The target was a protein listed as angiotensin-converting enzyme 2, from Mesangiospermae, possibly a single domain of it.

Target sequence: MGESSASYIHMVQHLIEKCLIFRMTKEECMEALSKHANIKPVITSTVWNELEKENKEFFEAYAQSQSKEDRMSEEETNQMIQKMISTNSSKSQND

Starting nanobody, numbered sequentially along the chain: DVQLQASGGGSVQAGGSLRLSCVASQNISSLVWVGWYRQVPGSQRERVALIALGATLLAGSVEGRFTISRDNAKNSIYLQMNNLKPEDSAVYYCRADNRPSYWGQGTQVTVSS

Structure prediction before any mutation:
């Protein structure tokens, strides 16, 4: 994948949106993207905050539905993060 | 309380296509995790597809054949099912996974060989 500032930000946004499917908190997302995609947490935090501003209704509901029964186990989260990273590369299965 | 109405099921031969629709009673932009599940008699419901904000997740068994989408203007969520196989036969349910969770009534999909 080629990089420009806008392209990089869109990639980070897409990865954050995948984290939302897995019911991750902002902090969990920052940690996962740092560990598995080598994205600085401050970048993830900045993009997350902009998504919140643009999607207030969604994120308010998201915070309310963070009821603890539906959170994935640590092992499930790690497996899904690995799958998320590999599918983010549009042609490669190695990311 | 959210009401979900699923439709679009039916009978089709293997290799065919169907499009399931789910209409919500409220603005779907306030629904967080929405998606489709399916159930064969005697089994638990299995997750087929989810959509949240701008991202989707598909079960491995349907990846490349099914697509989930949403249309906020029509308060609708769709499951496009292509290259259907007999093992895709099931009752399909749409679900909004907010707090509380909401389920639609099921729509039967039958794929004959």
């Amino acid at each position: 994948m080629g990089e420009s500032s806008a392209s990089y930000i869109h990639m980070v946004q897409h990865l954050i949106e995948k984290c939302l499917i897995f019911r991750m908190t902002k902090e969990e997302c920052m940690e996962a993207l740092s560990k598995h995609a080598n994205i600085k947490p401050v970048i993830t935090s900045t993009v997350w905050n902009e998504l919140e501003k643009e999607n207030k209704e969604f994120f308010e509901a998201y915070a309310q539905s963070q009821s603890k029964e539906d959170r994935m186990s640590e092992e499930e989260t790690n497996q899904m993060i690995q799958k998320m990273i590999s599918t983010n590369s549009s042609k490669s299965q190695n990311d | 309380d959210v009401q979900l109405q699923a439709s679009g099921g039916g009978s089709v031969q293997a290799g065919g296509s169907l499009r399931l629709s789910c209409v919500a009673s409220q603005n779907i932009s306030s629904l967080v995790w929405v998606g489709w599940y399916r159930q064969v008699p005697g089994s638990q419901r299995e997750r087929v597809a989810l959509i949240a904000l701008g991202a989707t997740l598909l079960a491995g068994s349907v990846e490349g054949r099914f697509t989930i989408s949403r249309d906020n203007a029509k308060n609708s969520i769709y499951l496009q099912m292509n290259n259907l196989k007999p093992e895709d036969s099931a009752v399909y349910y749409c679900r909004a996974d907010n707090r509380p969770s909401y389920w639609g009534q099921g729509t039967q999909v039958t794929v004959s060989s």

All complexes were modelled, and every effect on binding was computed from those models rather than measured.

## Mutant 1: L50S and D97N

Combining L50S in CDR2 with D97N in CDR3 was predicted to impair binding severely. The nanobody's Leu50 had only grazed target Ile21, while its Asp97 formed a salt bridge with target Arg23. The mutant could not be docked reliably, so the cost of losing the hydrophobic group could not be separated from that of losing the charge.

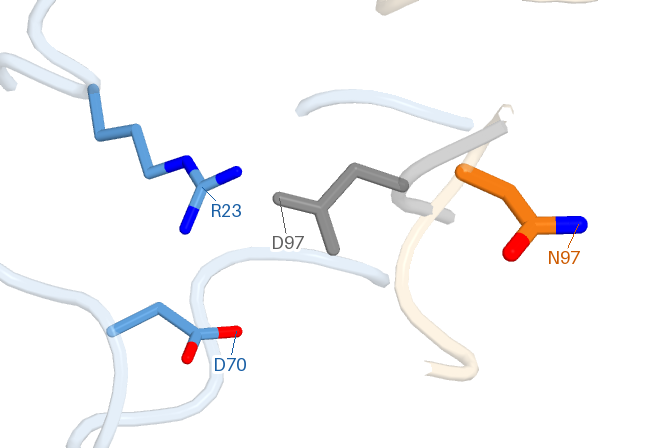
D97N near target Arg23 and Asp70, with the mutant overlaid on the parent's pose, the old side chain gray, the new one orange and target residues blue. The close-ups each come from a single predicted structure, whose polar contacts are dashed; the discussion ignores those that don't recur across predictions.

## Mutant 2: W33H

W33H, in CDR1, was predicted to improve binding. Like the tryptophan, His33 hydrogen-bonded to the target backbone at Leu20 and Ile21 and lay against Ile21, Arg23 and Tyr62, although it no longer reached Ser65. The smaller ring may have supplied the same polar anchor with an easier fit. This mutant became the parent.

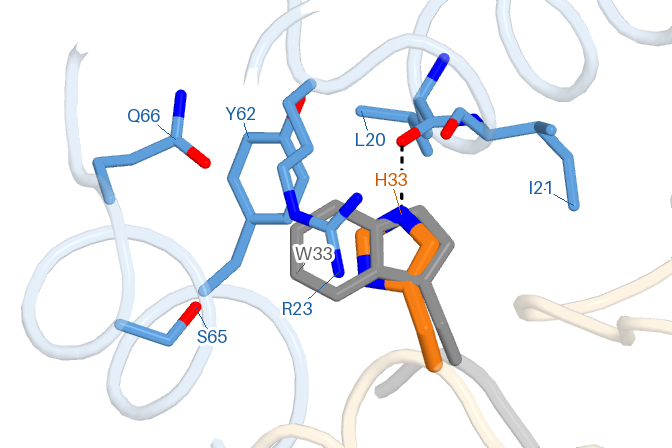
W33H among target Leu20, Ile21, Arg23, Tyr62 and Ser65.

## Mutant 3: D97Q

The CDR3 change D97Q was predicted to be neutral. A hydrogen bond from Gln97 replaced the salt bridge to target Arg23, suggesting that an uncharged polar partner could suffice. The parent kept Asp97.

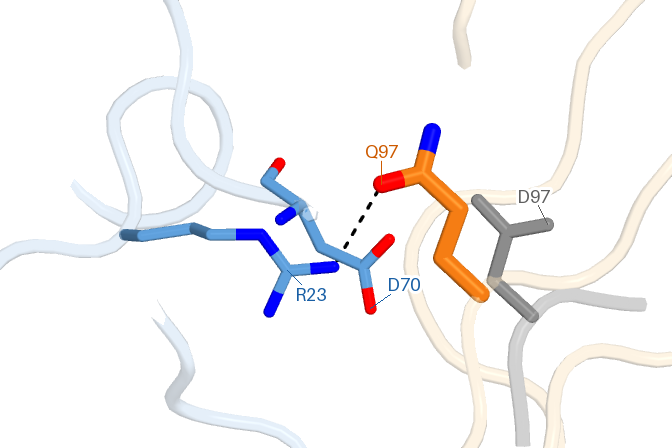
D97Q beside target Arg23 and Asp70.

## Mutant 4: L31F and L50V

L31F in CDR1, together with L50V in CDR2, was expected to hurt. Phe31 lost the leucine's glancing contact with target Phe58, while Val50 remained marginal at target Ile21. Elsewhere, nanobody Arg47 gained a salt bridge to target Asp70, but nanobody Arg95 approached the like-charged Arg23, and CDR2 lost some packing on Glu17 and Lys18. These indirect shifts may explain the decline, and the pair was dropped.

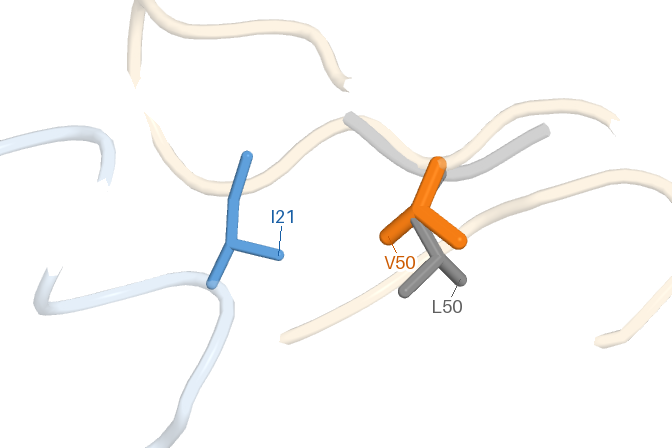
L50V next to target Ile21.

## Mutant 5: L53Y

A large loss of binding was predicted for L53Y in CDR2. Leu53 had nestled among target Glu17, Leu20, Asn55, Phe58 and Phe59, and with tyrosine no credible pose emerged. This largely hydrophobic site probably had no room for a rigid, hydroxyl-bearing ring.

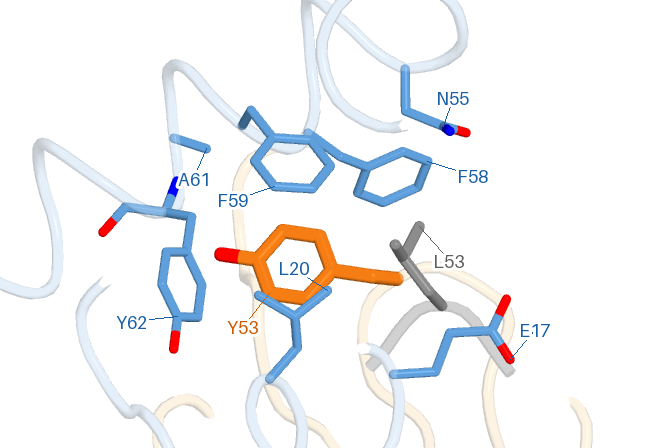
L53Y amid target Glu17, Leu20, Asn55, Phe58 and Phe59.

## Mutant 6: N98T

N98T, in CDR3, was expected neither to help nor to hurt. Asn98 had skimmed target Ala61 and Ser65, and threonine skimmed only Ser65, as befitted a peripheral position. Nanobody His33 lost its hydrogen bond to the Ile21 backbone without evident cost. The change was not retained.

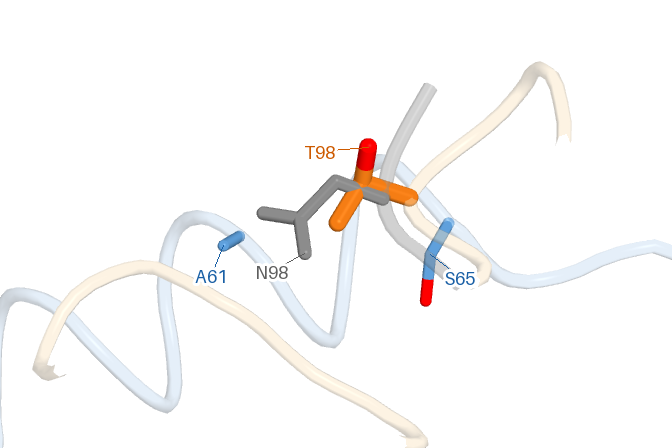
N98T near target Ala61 and Ser65.

## Mutant 7: L31Y and L53E

Pairing L31Y in CDR1 with L53E in CDR2 was predicted to be strongly deleterious. The nanobody adopted a different pose, in which Tyr31 made no lasting contact and Glu53 rested on target Ile21, away from the leucine's pocket. A carboxylate would plausibly be unwelcome between the target's phenylalanines and acidic Glu17, though neither change was tested alone.

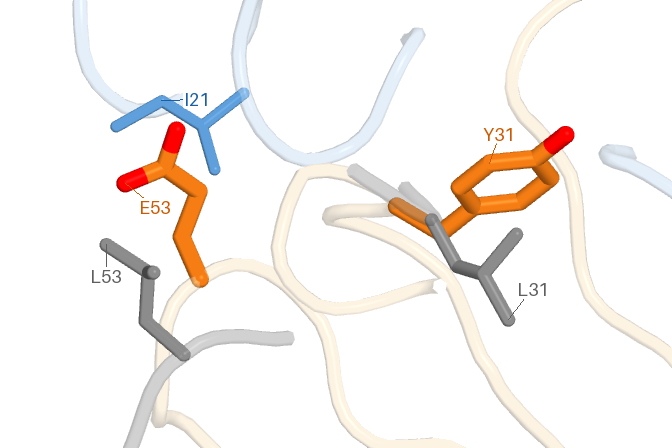
L53E and L31Y with target Ile21, the parent overlaid on the new pose.

## Mutant 8: N27H

Predicted binding was essentially unchanged by N27H in CDR1. Asn27 had made only a faint contact with target Glu57, and histidine made no consistent one, so little seemed to be at stake. The parent stayed as it was.

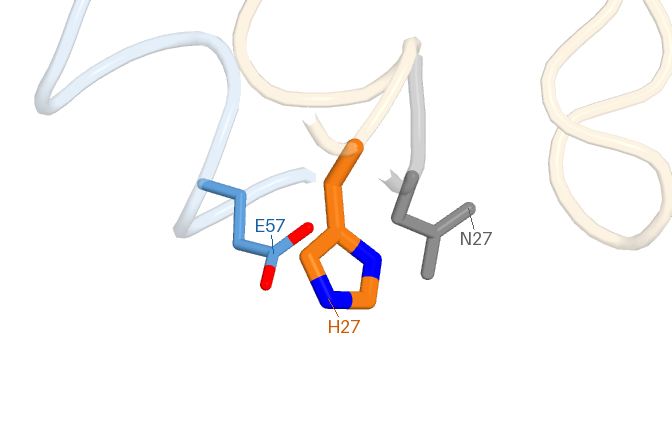
N27H near target Glu57.

## Mutant 9: V32L

The CDR1 change V32L was predicted to be neutral. Leucine covered the same target residues as valine: Phe58, Ala61 and Tyr62. Hydrogen bonds appeared from nanobody Asn27 to target Glu57 and from the Asp97 backbone to target Arg23, but brought no net benefit. The patch evidently tolerated a larger side chain without rewarding it, and valine remained.

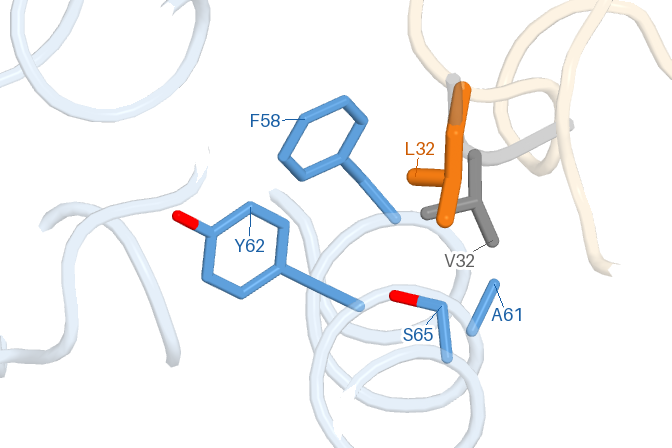
V32L against target Phe58, Ala61 and Tyr62.

## Mutant 10: S29T and G54S

Together, S29T in CDR1 and G54S in CDR2 were expected to help. Thr29 preserved the serine's hydrogen bond to target Glu57 and its main-chain bond with Phe58. Whereas Gly54 had scarcely met target Glu17, Ser54 hydrogen-bonded to it through both backbone and hydroxyl, and nanobody Ala52 gained packing on target Leu20. The new bonds offered a likely explanation, although the pair did not isolate them. Both changes were carried forward.

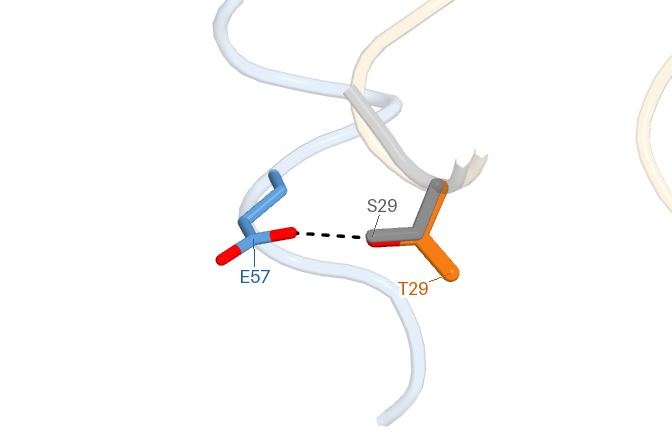
S29T beside target Glu57.

## Mutant 11: S54Y and A55L

The adjacent CDR2 changes S54Y and A55L were predicted to impair binding. Tyr54 lay against target Glu17 and hydrogen-bonded to Asn55, giving up the serine's bonds to Glu17. Leu55 still touched target Glu17 and Lys18, but lost the alanine's backbone bond to Glu17 and its contact with Ile21. Nanobody His33, Ala52 and Leu53 also shed packing, as though the added bulk had pushed the loop off the helix.

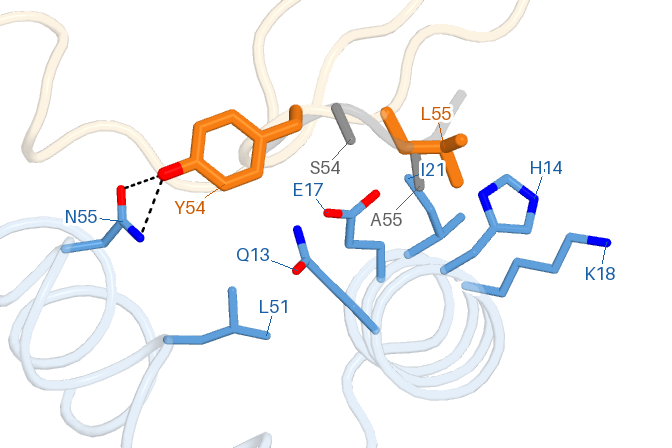
A55L and S54Y near target Glu17, Lys18, Ile21 and Asn55.

## Mutant 12: V32T and A52V

V32T in CDR1 with A52V in CDR2 was predicted to be beneficial. Threonine, similar in shape to valine, kept the contacts with target Phe58, Ala61 and Tyr62. Val52 retained the alanine's packing on target Leu20 and Ile21 and also reached Phe58. Better filling of this hydrophobic space may have outweighed small losses at nanobody His33, Leu50 and Leu53, but the credit could not be divided. This mutant became the parent.

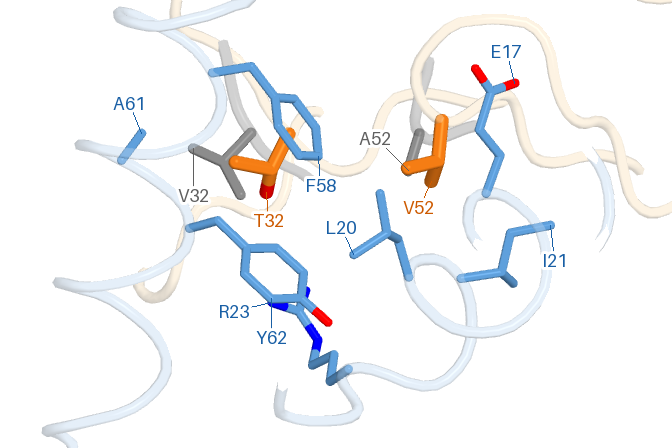
V32T and A52V with target Leu20, Ile21, Phe58, Ala61 and Tyr62.

## Mutant 13: T29H and D97W

T29H in CDR1 and D97W in CDR3 were jointly expected to hurt badly. His29 only brushed target Glu57 and Phe58, where threonine had formed hydrogen bonds. Trp97 exchanged the salt bridge and backbone bond to target Arg23 for slight contacts with Arg23, Ser67 and Asp70. Neither ring appeared to compensate for the polar interactions it displaced.

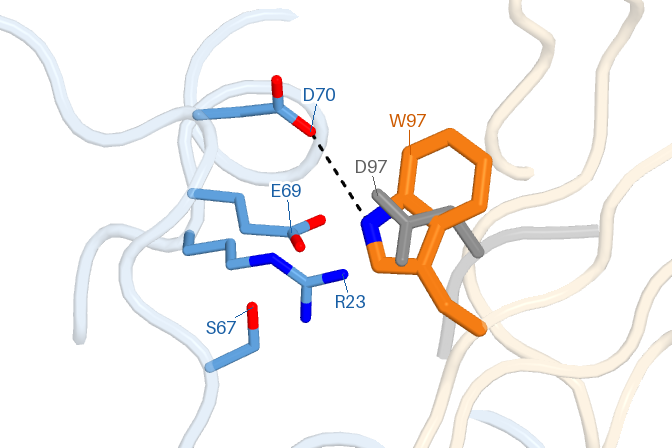
D97W near target Arg23, Ser67 and Asp70.

## Mutant 14: L53R

L53R, in CDR2, was predicted to impair binding greatly. In this parent Leu53 lay against target Glu17, Asn55 and Phe58, and the arginine mutant found no dependable pose. Despite the nearby glutamate, a long, charged side chain apparently could not replace a compact hydrophobic one.

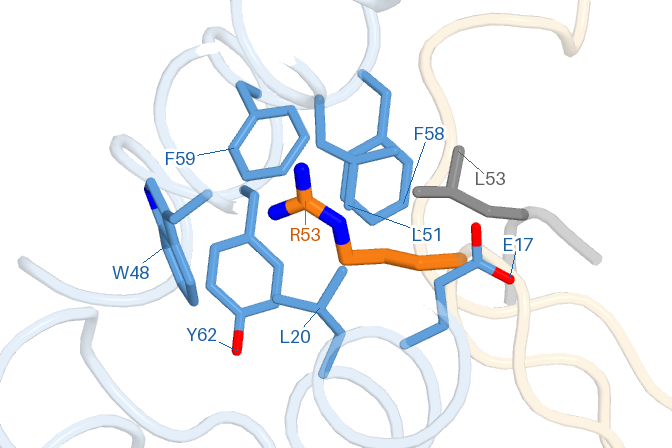
L53R near target Glu17, Leu20, Phe58 and Phe59, with the mutant overlaid on the parent's pose.

## Mutant 15: T56A and D97L

The combination of T56A in CDR2 and D97L in CDR3 was predicted to be deleterious. Thr56 had lightly touched target Lys18 and Ile21, and Ala56 made a backbone hydrogen bond to Lys18. Leu97, however, lost the aspartate's bonds to target Arg23, and nanobody Thr29 lost its main-chain bond with Phe58. A new salt bridge from nanobody Glu63 to target Lys83 did not compensate. Leaving Arg23 without its polar partner was a plausible cause.

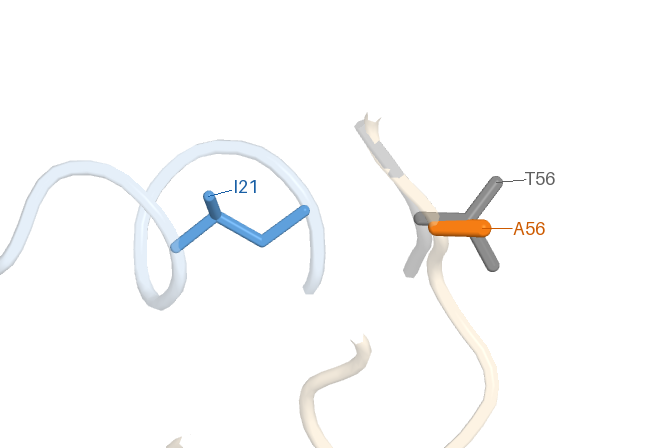
T56A near target Ile21, with the parent overlaid on the new pose.

## Mutant 16: L31V and S54L

A steep fall in predicted binding followed L31V in CDR1 and S54L in CDR2. Val31 lost a marginal contact with target Phe58. Leu54, lacking a hydroxyl, merely grazed target Glu17, and the hydrogen bonds from nanobody Thr29 to Glu57 and Phe58 also vanished. Polar anchoring thus seemed weakened in both loops.

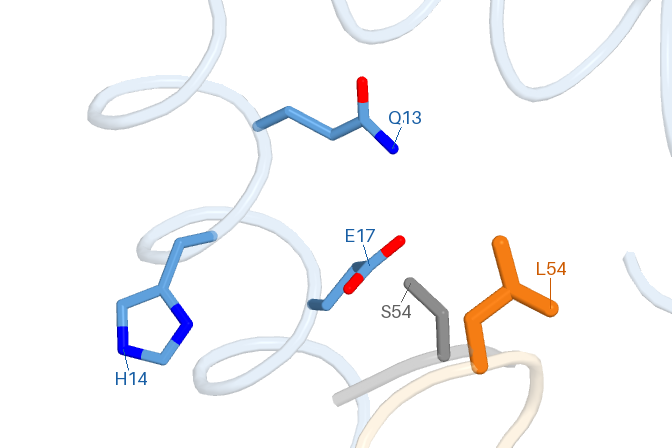
S54L near target Gln13, His14 and Glu17.

## Mutant 17: T29I and T32M

The CDR1 changes T29I and T32M were expected to hurt. Ile29 rested on target Glu57 without the threonine's hydrogen bonds to Glu57 and Phe58. Met32 extended its predecessor's contacts to target Ser65, and nanobody Leu53 gained packing, while His33 lost touch with target Tyr62. The added nonpolar contact apparently did not repay these losses.

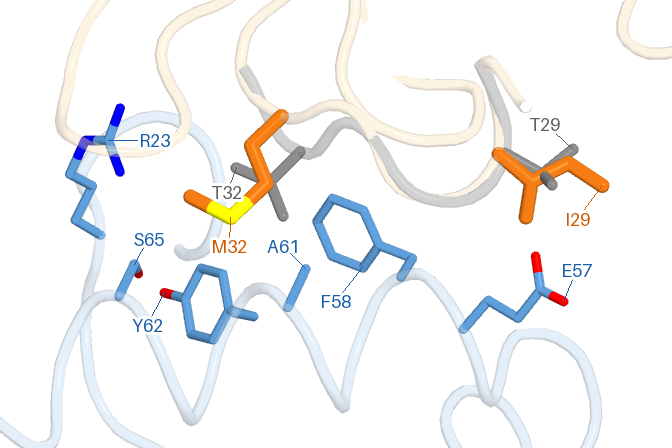
T32M and T29I with target Glu57, Phe58, Ala61, Tyr62 and Ser65.

## Mutant 18: S54G

Reverting CDR2 position 54 with S54G was predicted to be strongly deleterious. Glycine lost the serine's hydrogen bonds to target Glu17, and the backbone bonds from nanobody Ala55 to Glu17 and Asp97 to Arg23 went too. This single change isolated the serine's value in this parent, where it probably both gripped Glu17 and steadied the loop.

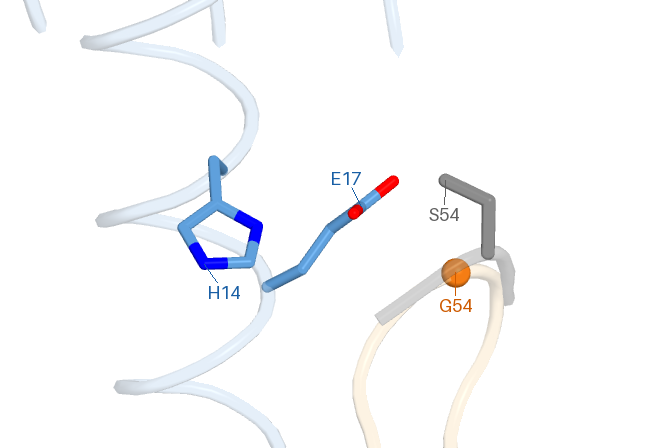
S54G beside target His14 and Glu17.

## Mutant 19: H33Y and R99Y

H33Y in CDR1 with R99Y in CDR3 was predicted to impair binding sharply. Tyr33 occupied the histidine's site, but its bonds to the target backbone shifted from Leu20 and Ile21 to Leu20 and Arg23. Arg99, despite lying near the like-charged target Arg23, had packed against it and Ser65 and made a backbone bond to Lys68; Tyr99 only skimmed Gln64. Backbone bonds from nanobody Ala55 and Asp97 were also lost. Either change could have been responsible.

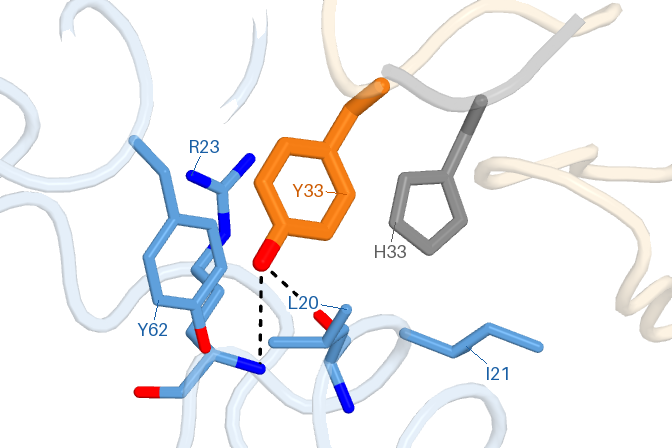
H33Y among target Leu20, Ile21, Arg23 and Tyr62.

## What the predictions favored

The best design was mutant 12, which carried S29T, V32T, W33H, A52V and G54S. It had a confidently modelled interface and was predicted to bind far better than the starting nanobody.

Final sequence: DVQLQASGGGSVQAGGSLRLSCVASQNITSLTHVGWYRQVPGSQRERVALIVLSATLLAGSVEGRFTISRDNAKNSIYLQMNNLKPEDSAVYYCRADNRPSYWGQGTQVTVSS

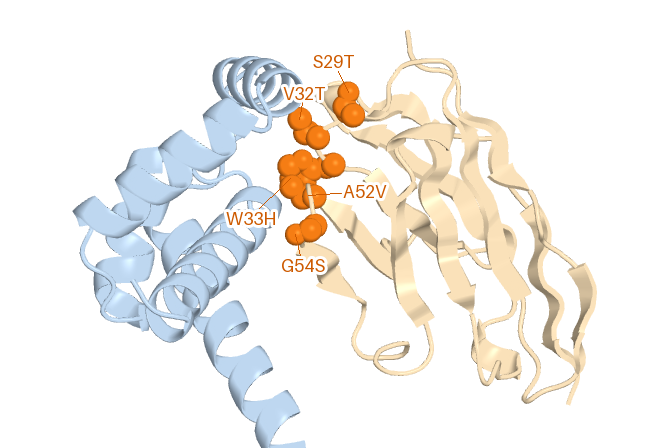
The final complex, with the target pale blue, the nanobody pale orange and side chains differing from the start as orange spheres.

The predictions favored compact side chains on the hydrophobic surface formed by target Leu20, Ile21, Phe58 and Tyr62. In the nanobody, that meant leucine at 53, histidine rather than tryptophan at 33 to bond with the target backbone, and valine at 52 together with threonine at 32.

Around this core, the models preferred polar partners for the target's charges: Ser54 for Glu17, a small hydroxyl-bearing residue at 29 for Glu57, and aspartate or glutamine at 97 for Arg23. Positions 27 and 98 tolerated the changes tried.

The predictions argued against aromatic or charged residues at 53 and glycine at 54. Less directly, since the evidence came from paired changes, they disfavored bulky or nonpolar replacements at 29, 54, 55 and 97, and the loss of Leu31 or Arg99.